Biochemist: Which surface does this antibody Fv cover on our target, a CRM domain-containing protein from Sulfolobaceae?

Target: MYSQEIKDLIKKTRAERADIRIGKYGVTEGMINEIKRRLNEHKVVKVKIGIKEIDDRKEFAKRVAEMVGAKLIEVRGYTFILAKIDSDR

Starting Fv: VH: EVQLVESGGGLVQPGRSLRLSCTASGFTFSKFSMSWVRQAPGKGLEWVAEIRYSLLGTHTEYAESVKGRFTISRDDSKSIVYLQMNSLRTEDTALYYCTRINVPFNPPLGRDIHWMGVWGKGTTVTVSS VL: DIQMTQSPSSVSASVGDRVTITCRASQSVDNELNWYQQKPGKAPKLLIYAASNLYSGVPSRFSGSGSGTDFTLTISSLQPEDFASYFCQQDESDVDTFGGGTKVEME

Modelled complex:
Amino acid sequence: MYSQEIKDLIKKTRAERADIRIGKYGVTEGMINEIKRRLNEHKVVKVKIGIKEIDDRKEFAKRVAEMVGAKLIEVRGYTFILAKIDSDR
Amino acid sequence: EVQLVESGGGLVQPGRSLRLSCTASGFTFSKFSMSWVRQAPGKGLEWVAEIRYSLLGTHTEYAESVKGRFTISRDDSKSIVYLQMNSLRTEDTALYYCTRINVPFNPPLGRDIHWMGVWGKGTTVTVSS
Amino acid sequence: DIQMTQSPSSVSASVGDRVTITCRASQSVDNELNWYQQKPGKAPKLLIYAASNLYSGVPSRFSGSGSGTDFTLTISSLQPEDFASYFCQQDESDVDTFGGGTKVEME
């Protein structure tokens, strides 16, 4: 369960343009690091899938979430939302 | 020092095959996407084919003009990228460059920014009757 | 495929002139556009990446601008070593596309 702050950020993020795009070069170390950085800074991130040849966009998003250590909130068309996991104690 | 050296060009008749090689040195070859770009005499640059590195697997892509005839591949143990060119046509006549796809250390604005940062000197392919 | 229309195809200019080269994409490439310089008998070299970012070691007289479909490379004061061909390249789609090139020649 997320705090009201995180729930509000998810709602806001859902309405905005994605500010991270995974393009034709796919998932690189640099892209993973950039997503992690933005999750640390903003807690919720929207990612656009710019790759046409993805057979299963939900599985792609799940694998990215796992690589960055984030919760996959939703997948809508060619976008998905990740939230920072606050359980590091 | 980073270097790309192409080889395997030559004069061939239409319908024949050639294999180009690009030997890479000075960097961790297996972690970089590689591309072939050609330039016909007196003409502009034409992207031909690319073999992309990703944490989720390797992907190849081709220009429409060569799809089905050309195959890009790589041997990471030898640091070589290949271009197998079958069913060659006179319009395939060009200087063929091998390029390394570079990325910024910190991708700005969360974008997949790339450029062709290292080029070889090229190898000439002439397809003539 | 995204078509890149580059203009002019050639320009005659003198040392010290301001030179402007344009690229238009058939659909939006956002800011994913690179500019290359190619001298005769040499491989291309990167000048500008992501529309407006000057590559390391490139003189500050070169600048890039634009986003979406319309892009410009500007040489503020042409030097003798700048007589060359210039190419834009879109990097947004699965296939790369170069503009047709612009040859900058001494008047």

Structural biologist: A patch of loops, a strand and neighbouring helices. Every structure and outcome here is computed, and none is confirmed by experiment. H: and L: mark the binder's heavy and light chains, target residues have no prefix, and numbering is sequential along each chain. Each variant is built on the best design so far and compared with it.

Biochemist: What's the predicted outcome of H:Arg52→Pro/H:Leu56→Ile/H:Leu109→Lys?

Structural biologist: The starting Fv has no reliable placement on the target, so the old contacts are unknown. The prediction is reduced binding. This variant cannot be placed reliably either, leaving the loss unexplained.

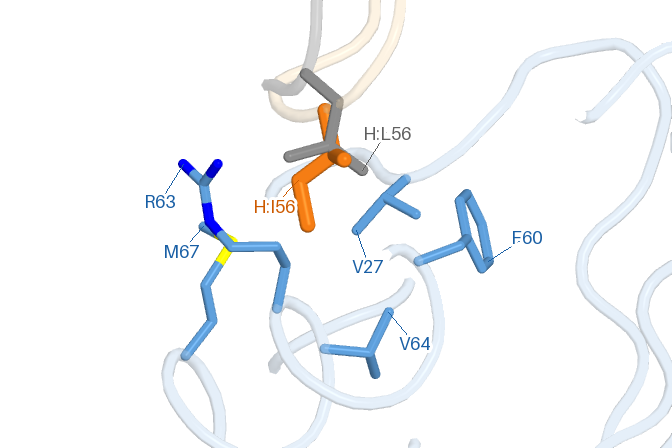
H:Leu56→Ile near Val27, Phe60 and Met67, with the old side chain gray, the new one orange and target residues blue. The close-ups each come from a single predicted structure, whose polar contacts are dashed; the discussion ignores those that don't recur across predictions.

Biochemist: True or false: H:Arg52→Glu/L:Glu92→Asp changes binding very little.

Structural biologist: False; predicted binding deteriorates. The docking is too uncertain, before and after, to say why.

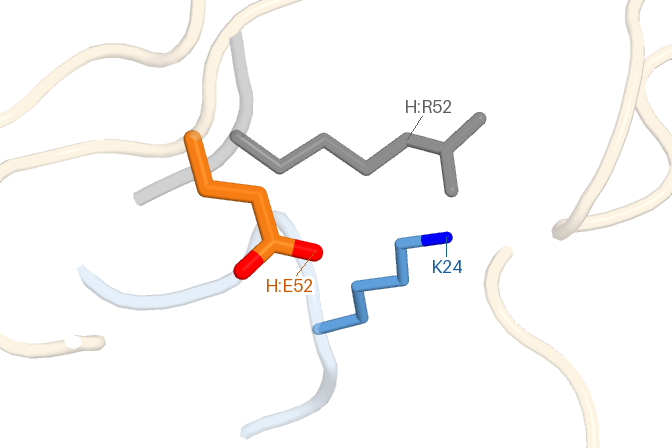
H:Arg52→Glu near Lys24, with the old binder laid onto the new pose.

Biochemist: If I drop H:Ser54→Asn, in CDR-H2, do I miss a better binder?

Structural biologist: The serine's contacts are unknown, but yes, keep it; it is predicted to bind better. The Fv now docks in a defined way, with the asparagine hydrogen-bonding to the Tyr25 backbone and resting against Gly26 and Val27. Its amide probably anchors this target loop. The change carries forward.

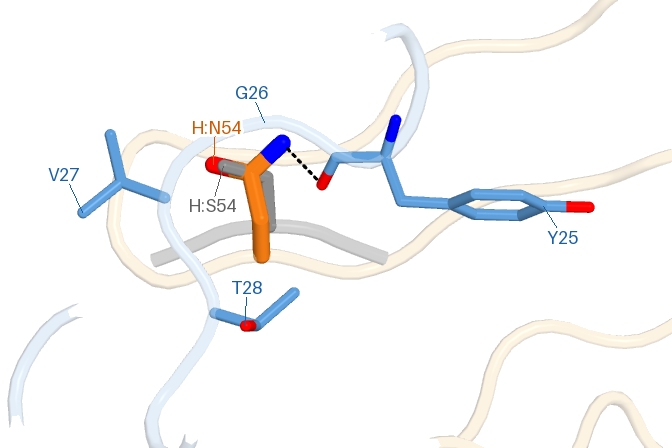
H:Ser54→Asn beside Tyr25, Gly26, Val27 and Thr28.

Biochemist: Up, down or flat: how does H:Leu56→Phe/H:Leu109→Tyr affect binding?

Structural biologist: H:Leu56 lies against Val27, Phe60, Arg63 and Met67, while H:Leu109 in CDR-H3 grazes Asp19 and Arg38. Predicted binding goes up, and both changes stay. The phenylalanine also reaches Val64, whereas the tyrosine remains peripheral. Better filling of a largely hydrophobic patch is plausible, though neither change is isolated.

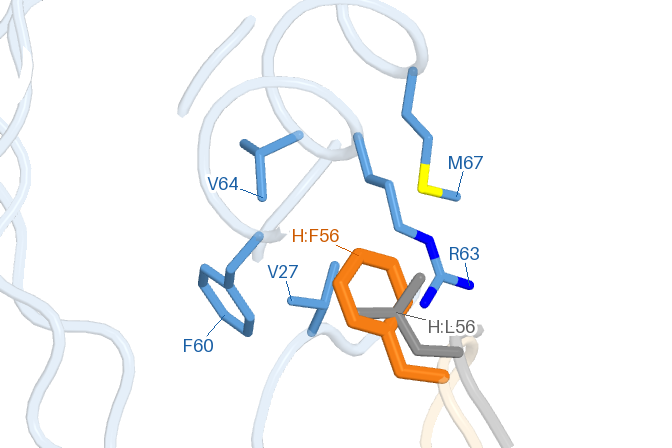
H:Leu56→Phe among Val27, Phe60, Arg63, Val64 and Met67.

Biochemist: Does H:Arg111→Tyr make this a weaker binder?

Structural biologist: That CDR-H3 arginine sits near Arg21, another positive charge. Yes, the variant is modelled as weaker. Tyrosine removes the apparent repulsion and leans on Arg21, so the contacts don't explain the loss.

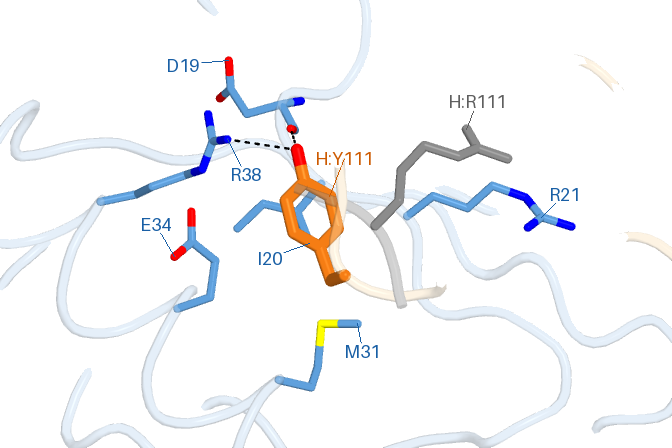
H:Arg111→Tyr with Asp19, Arg21 and Met31.

Biochemist: What's the outcome of H:Arg52→Phe/H:Phe56→Pro/H:Arg111→Tyr?

Structural biologist: H:Arg52 touches Lys24 and Tyr25, H:Phe56 occupies the hydrophobic patch, and H:Arg111 neighbours Arg21. A large reduction is predicted, and the docking becomes uncertain. Proline may both vacate the patch and distort CDR-H2, but the other changes could contribute.

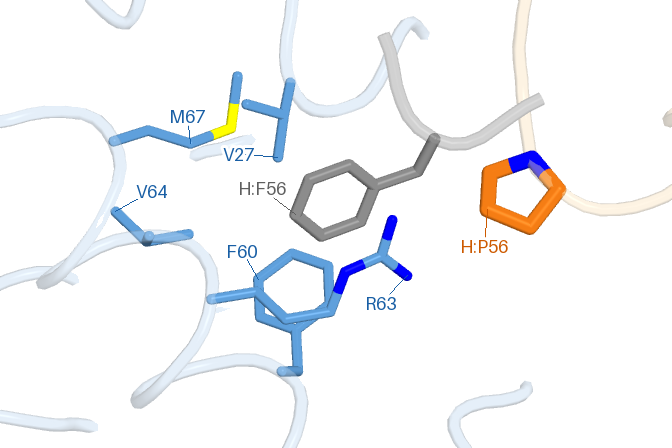
H:Phe56→Pro near Val27, Phe60 and Met67, with the variant laid onto the earlier design's pose.

Biochemist: True or false: H:Arg52→Ile/L:Asp30→Glu/L:Asp94→Tyr makes little difference.

Structural biologist: H:Arg52 holds its charge near Lys24, L:Asp30 has no stable contact, and L:Asp94 in CDR-L3 brushes Lys24 and Lys52. False; predicted binding improves, and all three carry forward.

H:Ile52 still touches Lys24 and Tyr25, L:Glu30 forms a salt bridge with Arg17, and L:Tyr94 lies against both lysines, with a backbone hydrogen bond to Lys24. Lys24 swaps its salt bridge from L:Asp91 to H:Glu50, and H:His114 gains a hydrogen bond to Tyr25. Together, the changes probably give Lys24 snugger, less repulsive surroundings.

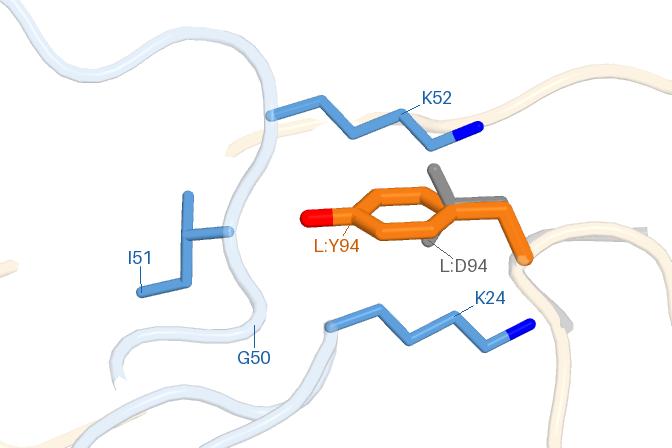
L:Asp94→Tyr with Lys24, Gly50, Ile51 and Lys52.

Biochemist: Would skipping H:Ile52→Arg/H:Asn54→Thr/L:Leu33→Val mean missing a better binder?

Structural biologist: H:Ile52 and H:Asn54 hold the loop around Tyr25, while L:Leu33 makes no lasting contact. No, drop it; predicted binding declines. Arginine again puts positive charge beside Lys24, which loses its bridge to H:Glu50, and threonine lacks the bond to the Tyr25 backbone. Either could hurt.

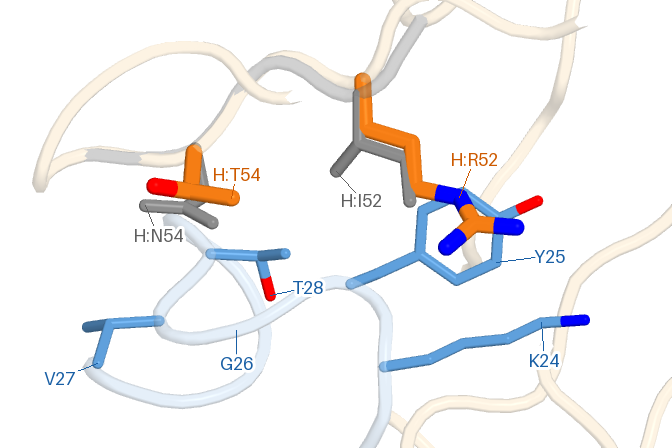
H:Asn54→Thr/H:Ile52→Arg along the loop from Lys24 to Thr28.

Biochemist: Up, down or flat for H:Glu50→Trp/H:Ile52→Val/H:His114→Tyr?

Structural biologist: H:Glu50 pairs with Lys24 and, like H:His114, hydrogen-bonds to Tyr25; H:Ile52 touches both target residues. Sharply down, in the prediction. Those polar links disappear, and valine no longer reaches Lys24. New bonds from H:Tyr114 to Thr28 and from L:Asp91 to the loop apparently cannot compensate.

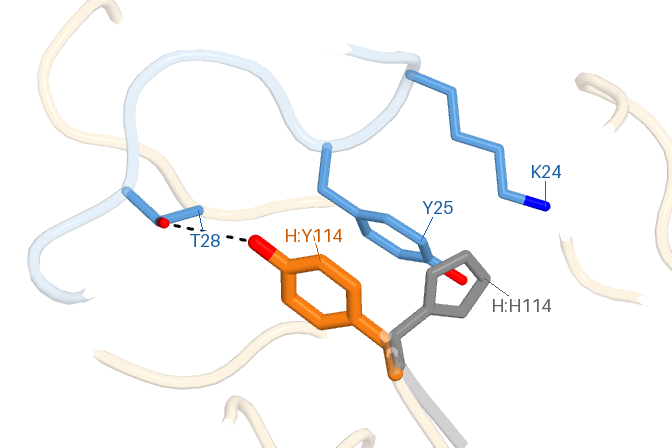
H:His114→Tyr with Lys24, Tyr25 and Thr28.

Biochemist: Does H:Val103→Ile/H:Arg111→Tyr weaken binding?

Structural biologist: H:Val103 has no consistent partner, and H:Arg111 lies near Arg17 and Arg21. Yes, weaker binding is expected. Isoleucine reaches Tyr25, tyrosine meets Arg21, and L:Glu32 gains a salt bridge to Arg21. These apparent gains leave the decline unexplained.

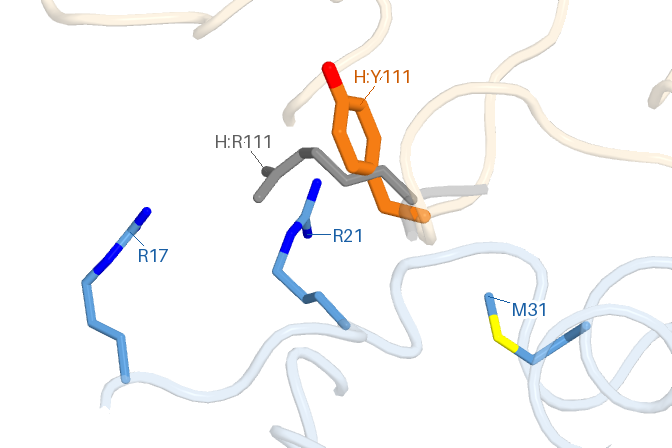
H:Arg111→Tyr with Arg17, Arg21 and Met31.

Biochemist: What comes of H:Arg111→Tyr/L:Tyr55→Gln?

Structural biologist: H:Arg111 has those same arginine neighbours, and L:Tyr55 in CDR-L2 has no firm contact. Computed binding falls. H:Tyr111 only skims Met31, the glutamine stays unengaged, and the L:Glu32 bridge appears again. I suspect the arginine replacement, since it also loses alone.

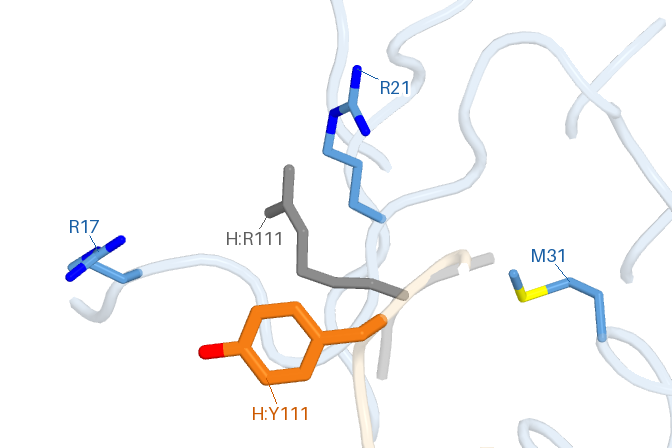
H:Arg111→Tyr shown against Arg17, Arg21 and Met31.

Biochemist: True or false: H:Leu55→Met/H:Pro107→His/H:Gly110→Gln hardly alters binding.

Structural biologist: H:Leu55 and H:Gly110 hydrogen-bond, backbone to backbone, with Val27 and Arg21 respectively. H:Pro107 rests on Gly30, Met31 and Glu34. False; predicted binding deteriorates greatly. Methionine keeps leucine's contacts, but histidine and glutamine make only glancing ones, and H:Phe56 loses Val64. Proline's rigidity and glycine's freedom may help CDR-H3 fit.

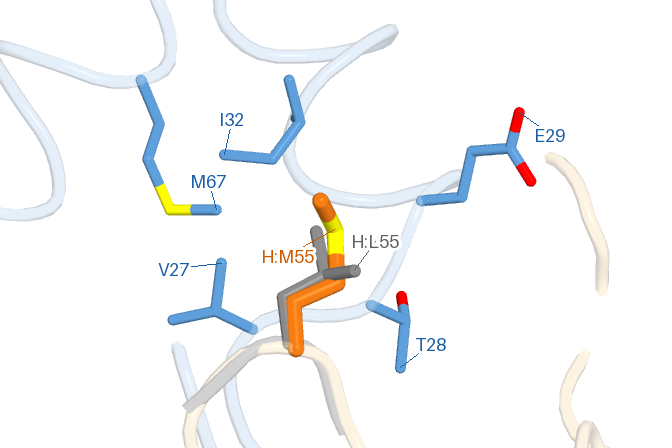
H:Leu55→Met beside Val27, Thr28, Glu29 and Met67.

Biochemist: If I leave out H:Leu55→Phe/H:Phe56→Trp/L:Ser93→Glu, do I miss a better binder?

Structural biologist: H:Leu55 touches Val27, Thr28, Glu29 and Met67, H:Phe56 fills the hydrophobic patch, and L:Ser93 grazes Lys24. No, drop it; modelled binding declines steeply. The glutamate remains marginal, but tryptophan shifts to Ile51 and Ile54, and the bonds to the Val27 and Tyr25 backbones vanish. The larger rings probably push CDR-H2 out of register.

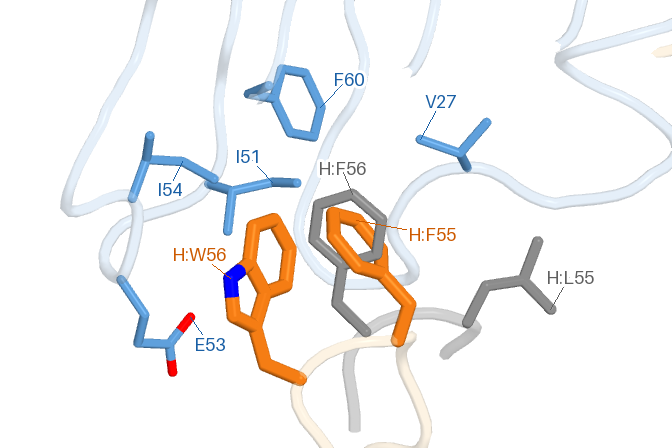
H:Phe56→Trp/H:Leu55→Phe near Val27, Ile51, Ile54 and Phe60, with the old binder laid onto the new pose.

Biochemist: Up, down or flat with H:Tyr53→Val/H:Asn54→Thr/H:His114→Met?

Structural biologist: H:Tyr53 brushes Tyr25, while the other two hydrogen-bond to it. The prediction is down. Valine still brushes Tyr25, threonine touches only Gly26, and methionine meets Tyr25 without bonding. Losing those hydrogen bonds is the likely cost.

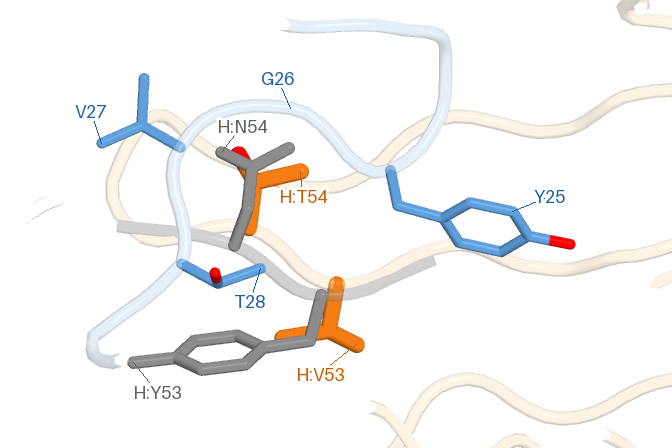
H:Asn54→Thr/H:Tyr53→Val beside Tyr25, Gly26 and Val27.

Biochemist: Does H:Asn54→Asp/H:Arg111→Tyr/L:Asp96→Asn give a weaker binder?

Structural biologist: H:Asn54 bonds to the Tyr25 backbone, H:Arg111 neighbours Arg17 and Arg21, and L:Asp96 forms a salt bridge with Lys24. Yes, it is predicted to be far weaker, with no dependable docking. Aspartate lacks the amide's hydrogen-bond donor, and asparagine cannot balance Lys24's charge; either may add to the cost of replacing H:Arg111.

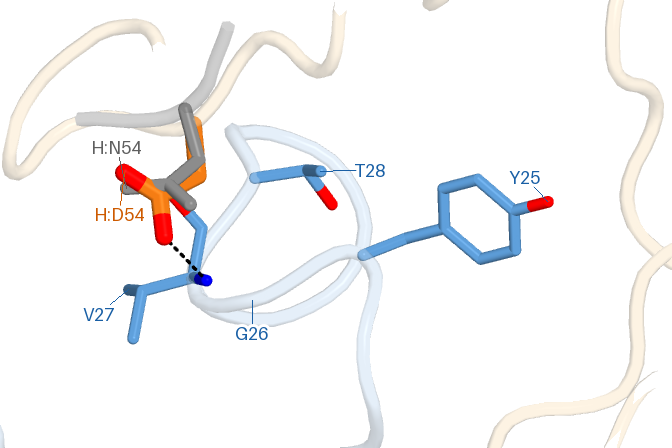
H:Asn54→Asp with Tyr25, Gly26, Val27 and Thr28.

Biochemist: What's the outcome of H:Ile52→Arg/H:Gly57→Ser/H:Tyr109→Leu?

Structural biologist: H:Ile52 contacts Lys24 and Tyr25, H:Gly57 has no regular partner, and H:Tyr109 skims Asp19 and Arg38. A reduction in predicted binding. Serine and leucine engage little or nothing, while the links from H:Glu50 to Lys24 and H:His114 to Tyr25 break. Arginine's charge plausibly unsettles that network again.

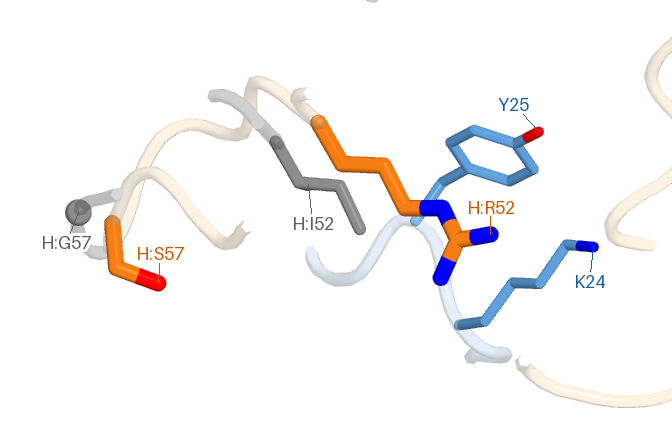
H:Ile52→Arg/H:Gly57→Ser with Lys24 and Tyr25.

Biochemist: True or false: H:Phe32→Tyr/H:Pro104→Lys/L:Glu32→Tyr changes binding very little.

Structural biologist: These sit in CDR-H1, CDR-H3 and CDR-L1, and none touches the target consistently. False; predicted binding improves, and all three stay. The new residues make no stable contact either. However, H:Val103 now meets Tyr25 and H:Phe105 reaches Ile20 and Met31, while H:Pro107 leaves Gly30 and Glu34. CDR-H3 may be settling differently, an indirect effect I cannot assign to one change.

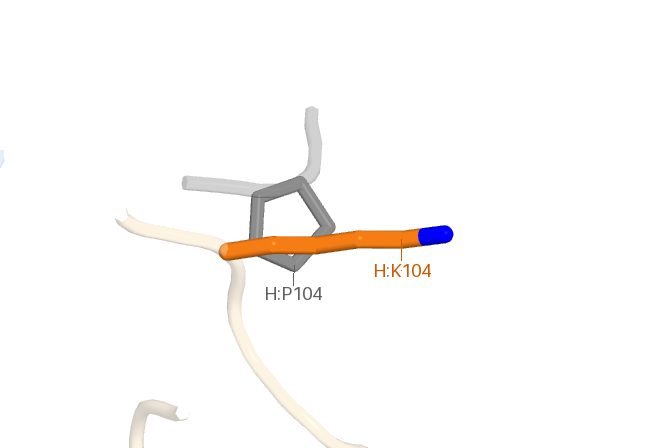
H:Pro104→Lys, with no target residue close enough to draw.

Biochemist: Would dropping H:Val103→Ile/H:Tyr109→Arg/H:Arg111→Tyr cost me a better binder?

Structural biologist: H:Val103 touches Tyr25, H:Tyr109 now has no persistent contact, and H:Arg111 lies against Arg21. No, drop it; computed binding declines. Isoleucine keeps Tyr25, and H:Arg109 bridges to Asp19 but approaches positive Arg17. H:Tyr111 makes only light contacts, and H:Glu61 loses its salt bridge to Lys52. The losses may outweigh the gains.

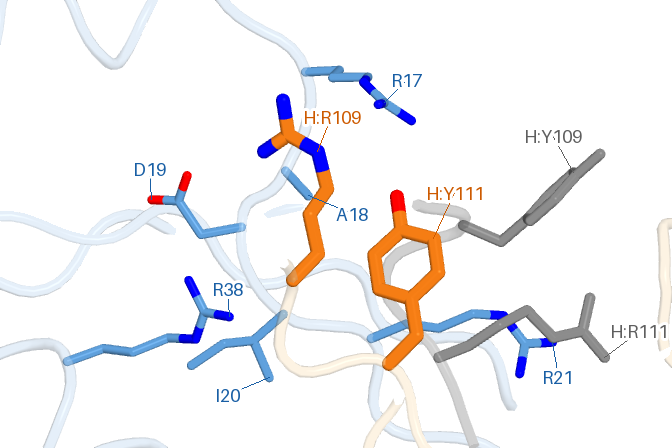
H:Tyr109→Arg/H:Arg111→Tyr near Arg17, Asp19, Arg21 and Arg38, with the old binder laid onto the new pose.

Biochemist: Which design is best overall?

Structural biologist: The one carrying H:Phe32→Tyr/H:Arg52→Ile/H:Ser54→Asn/H:Leu56→Phe/H:Pro104→Lys/H:Leu109→Tyr and L:Asp30→Glu/L:Glu32→Tyr/L:Asp94→Tyr. It is predicted to bind far better than the start, with a confidently modelled interface.

Its sequence: VH: EVQLVESGGGLVQPGRSLRLSCTASGFTFSKYSMSWVRQAPGKGLEWVAEIIYNLFGTHTEYAESVKGRFTISRDDSKSIVYLQMNSLRTEDTALYYCTRINVKFNPPYGRDIHWMGVWGKGTTVTVSS VL: DIQMTQSPSSVSASVGDRVTITCRASQSVENYLNWYQQKPGKAPKLLIYAASNLYSGVPSRFSGSGSGTDFTLTISSLQPEDFASYFCQQDESYVDTFGGGTKVEME

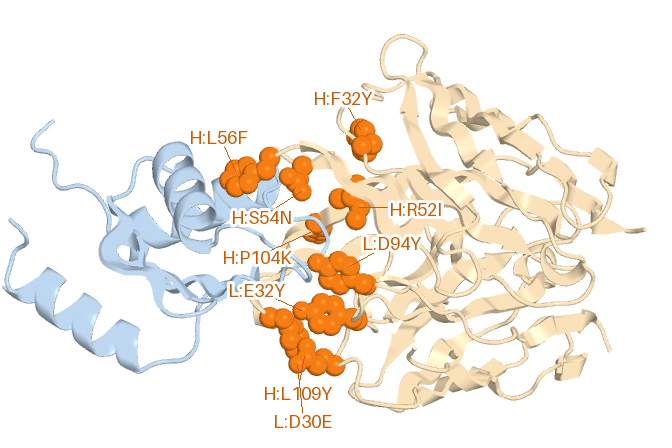
The whole final complex, with the target pale blue, the binder pale orange and side chains that differ from the start as orange spheres.

Biochemist: So what does this target want from a binder?

Structural biologist: The predictions favor a close grip on the loop from Lys24 to Val27. An amide at H:Asn54, the only gain isolated to one change, bonds to that loop's backbone, as does the main chain of H:Leu55. Lys24 suits acidic partners at H:Glu50 and L:Asp96, with uncharged packing from H:Ile52 and L:Tyr94, and Tyr25 takes hydrogen bonds from H:Glu50 and H:His114. Alongside, the predictions favor a ring the size of H:Phe56 against Phe60, Val64 and Met67, and a CDR-H3 that lays H:Phe105 on Ile20 and Met31 and H:Gly110 against Arg21.

They argue against tyrosine in place of H:Arg111, however awkward that charge looks. Judging only from combined changes, they also disfavor arginine in place of H:Ile52, threonine or aspartate for H:Asn54, proline for H:Phe56, enlarging H:Leu55 and H:Phe56 together, removing the acids beside Lys24, and replacing H:Pro107 and H:Gly110.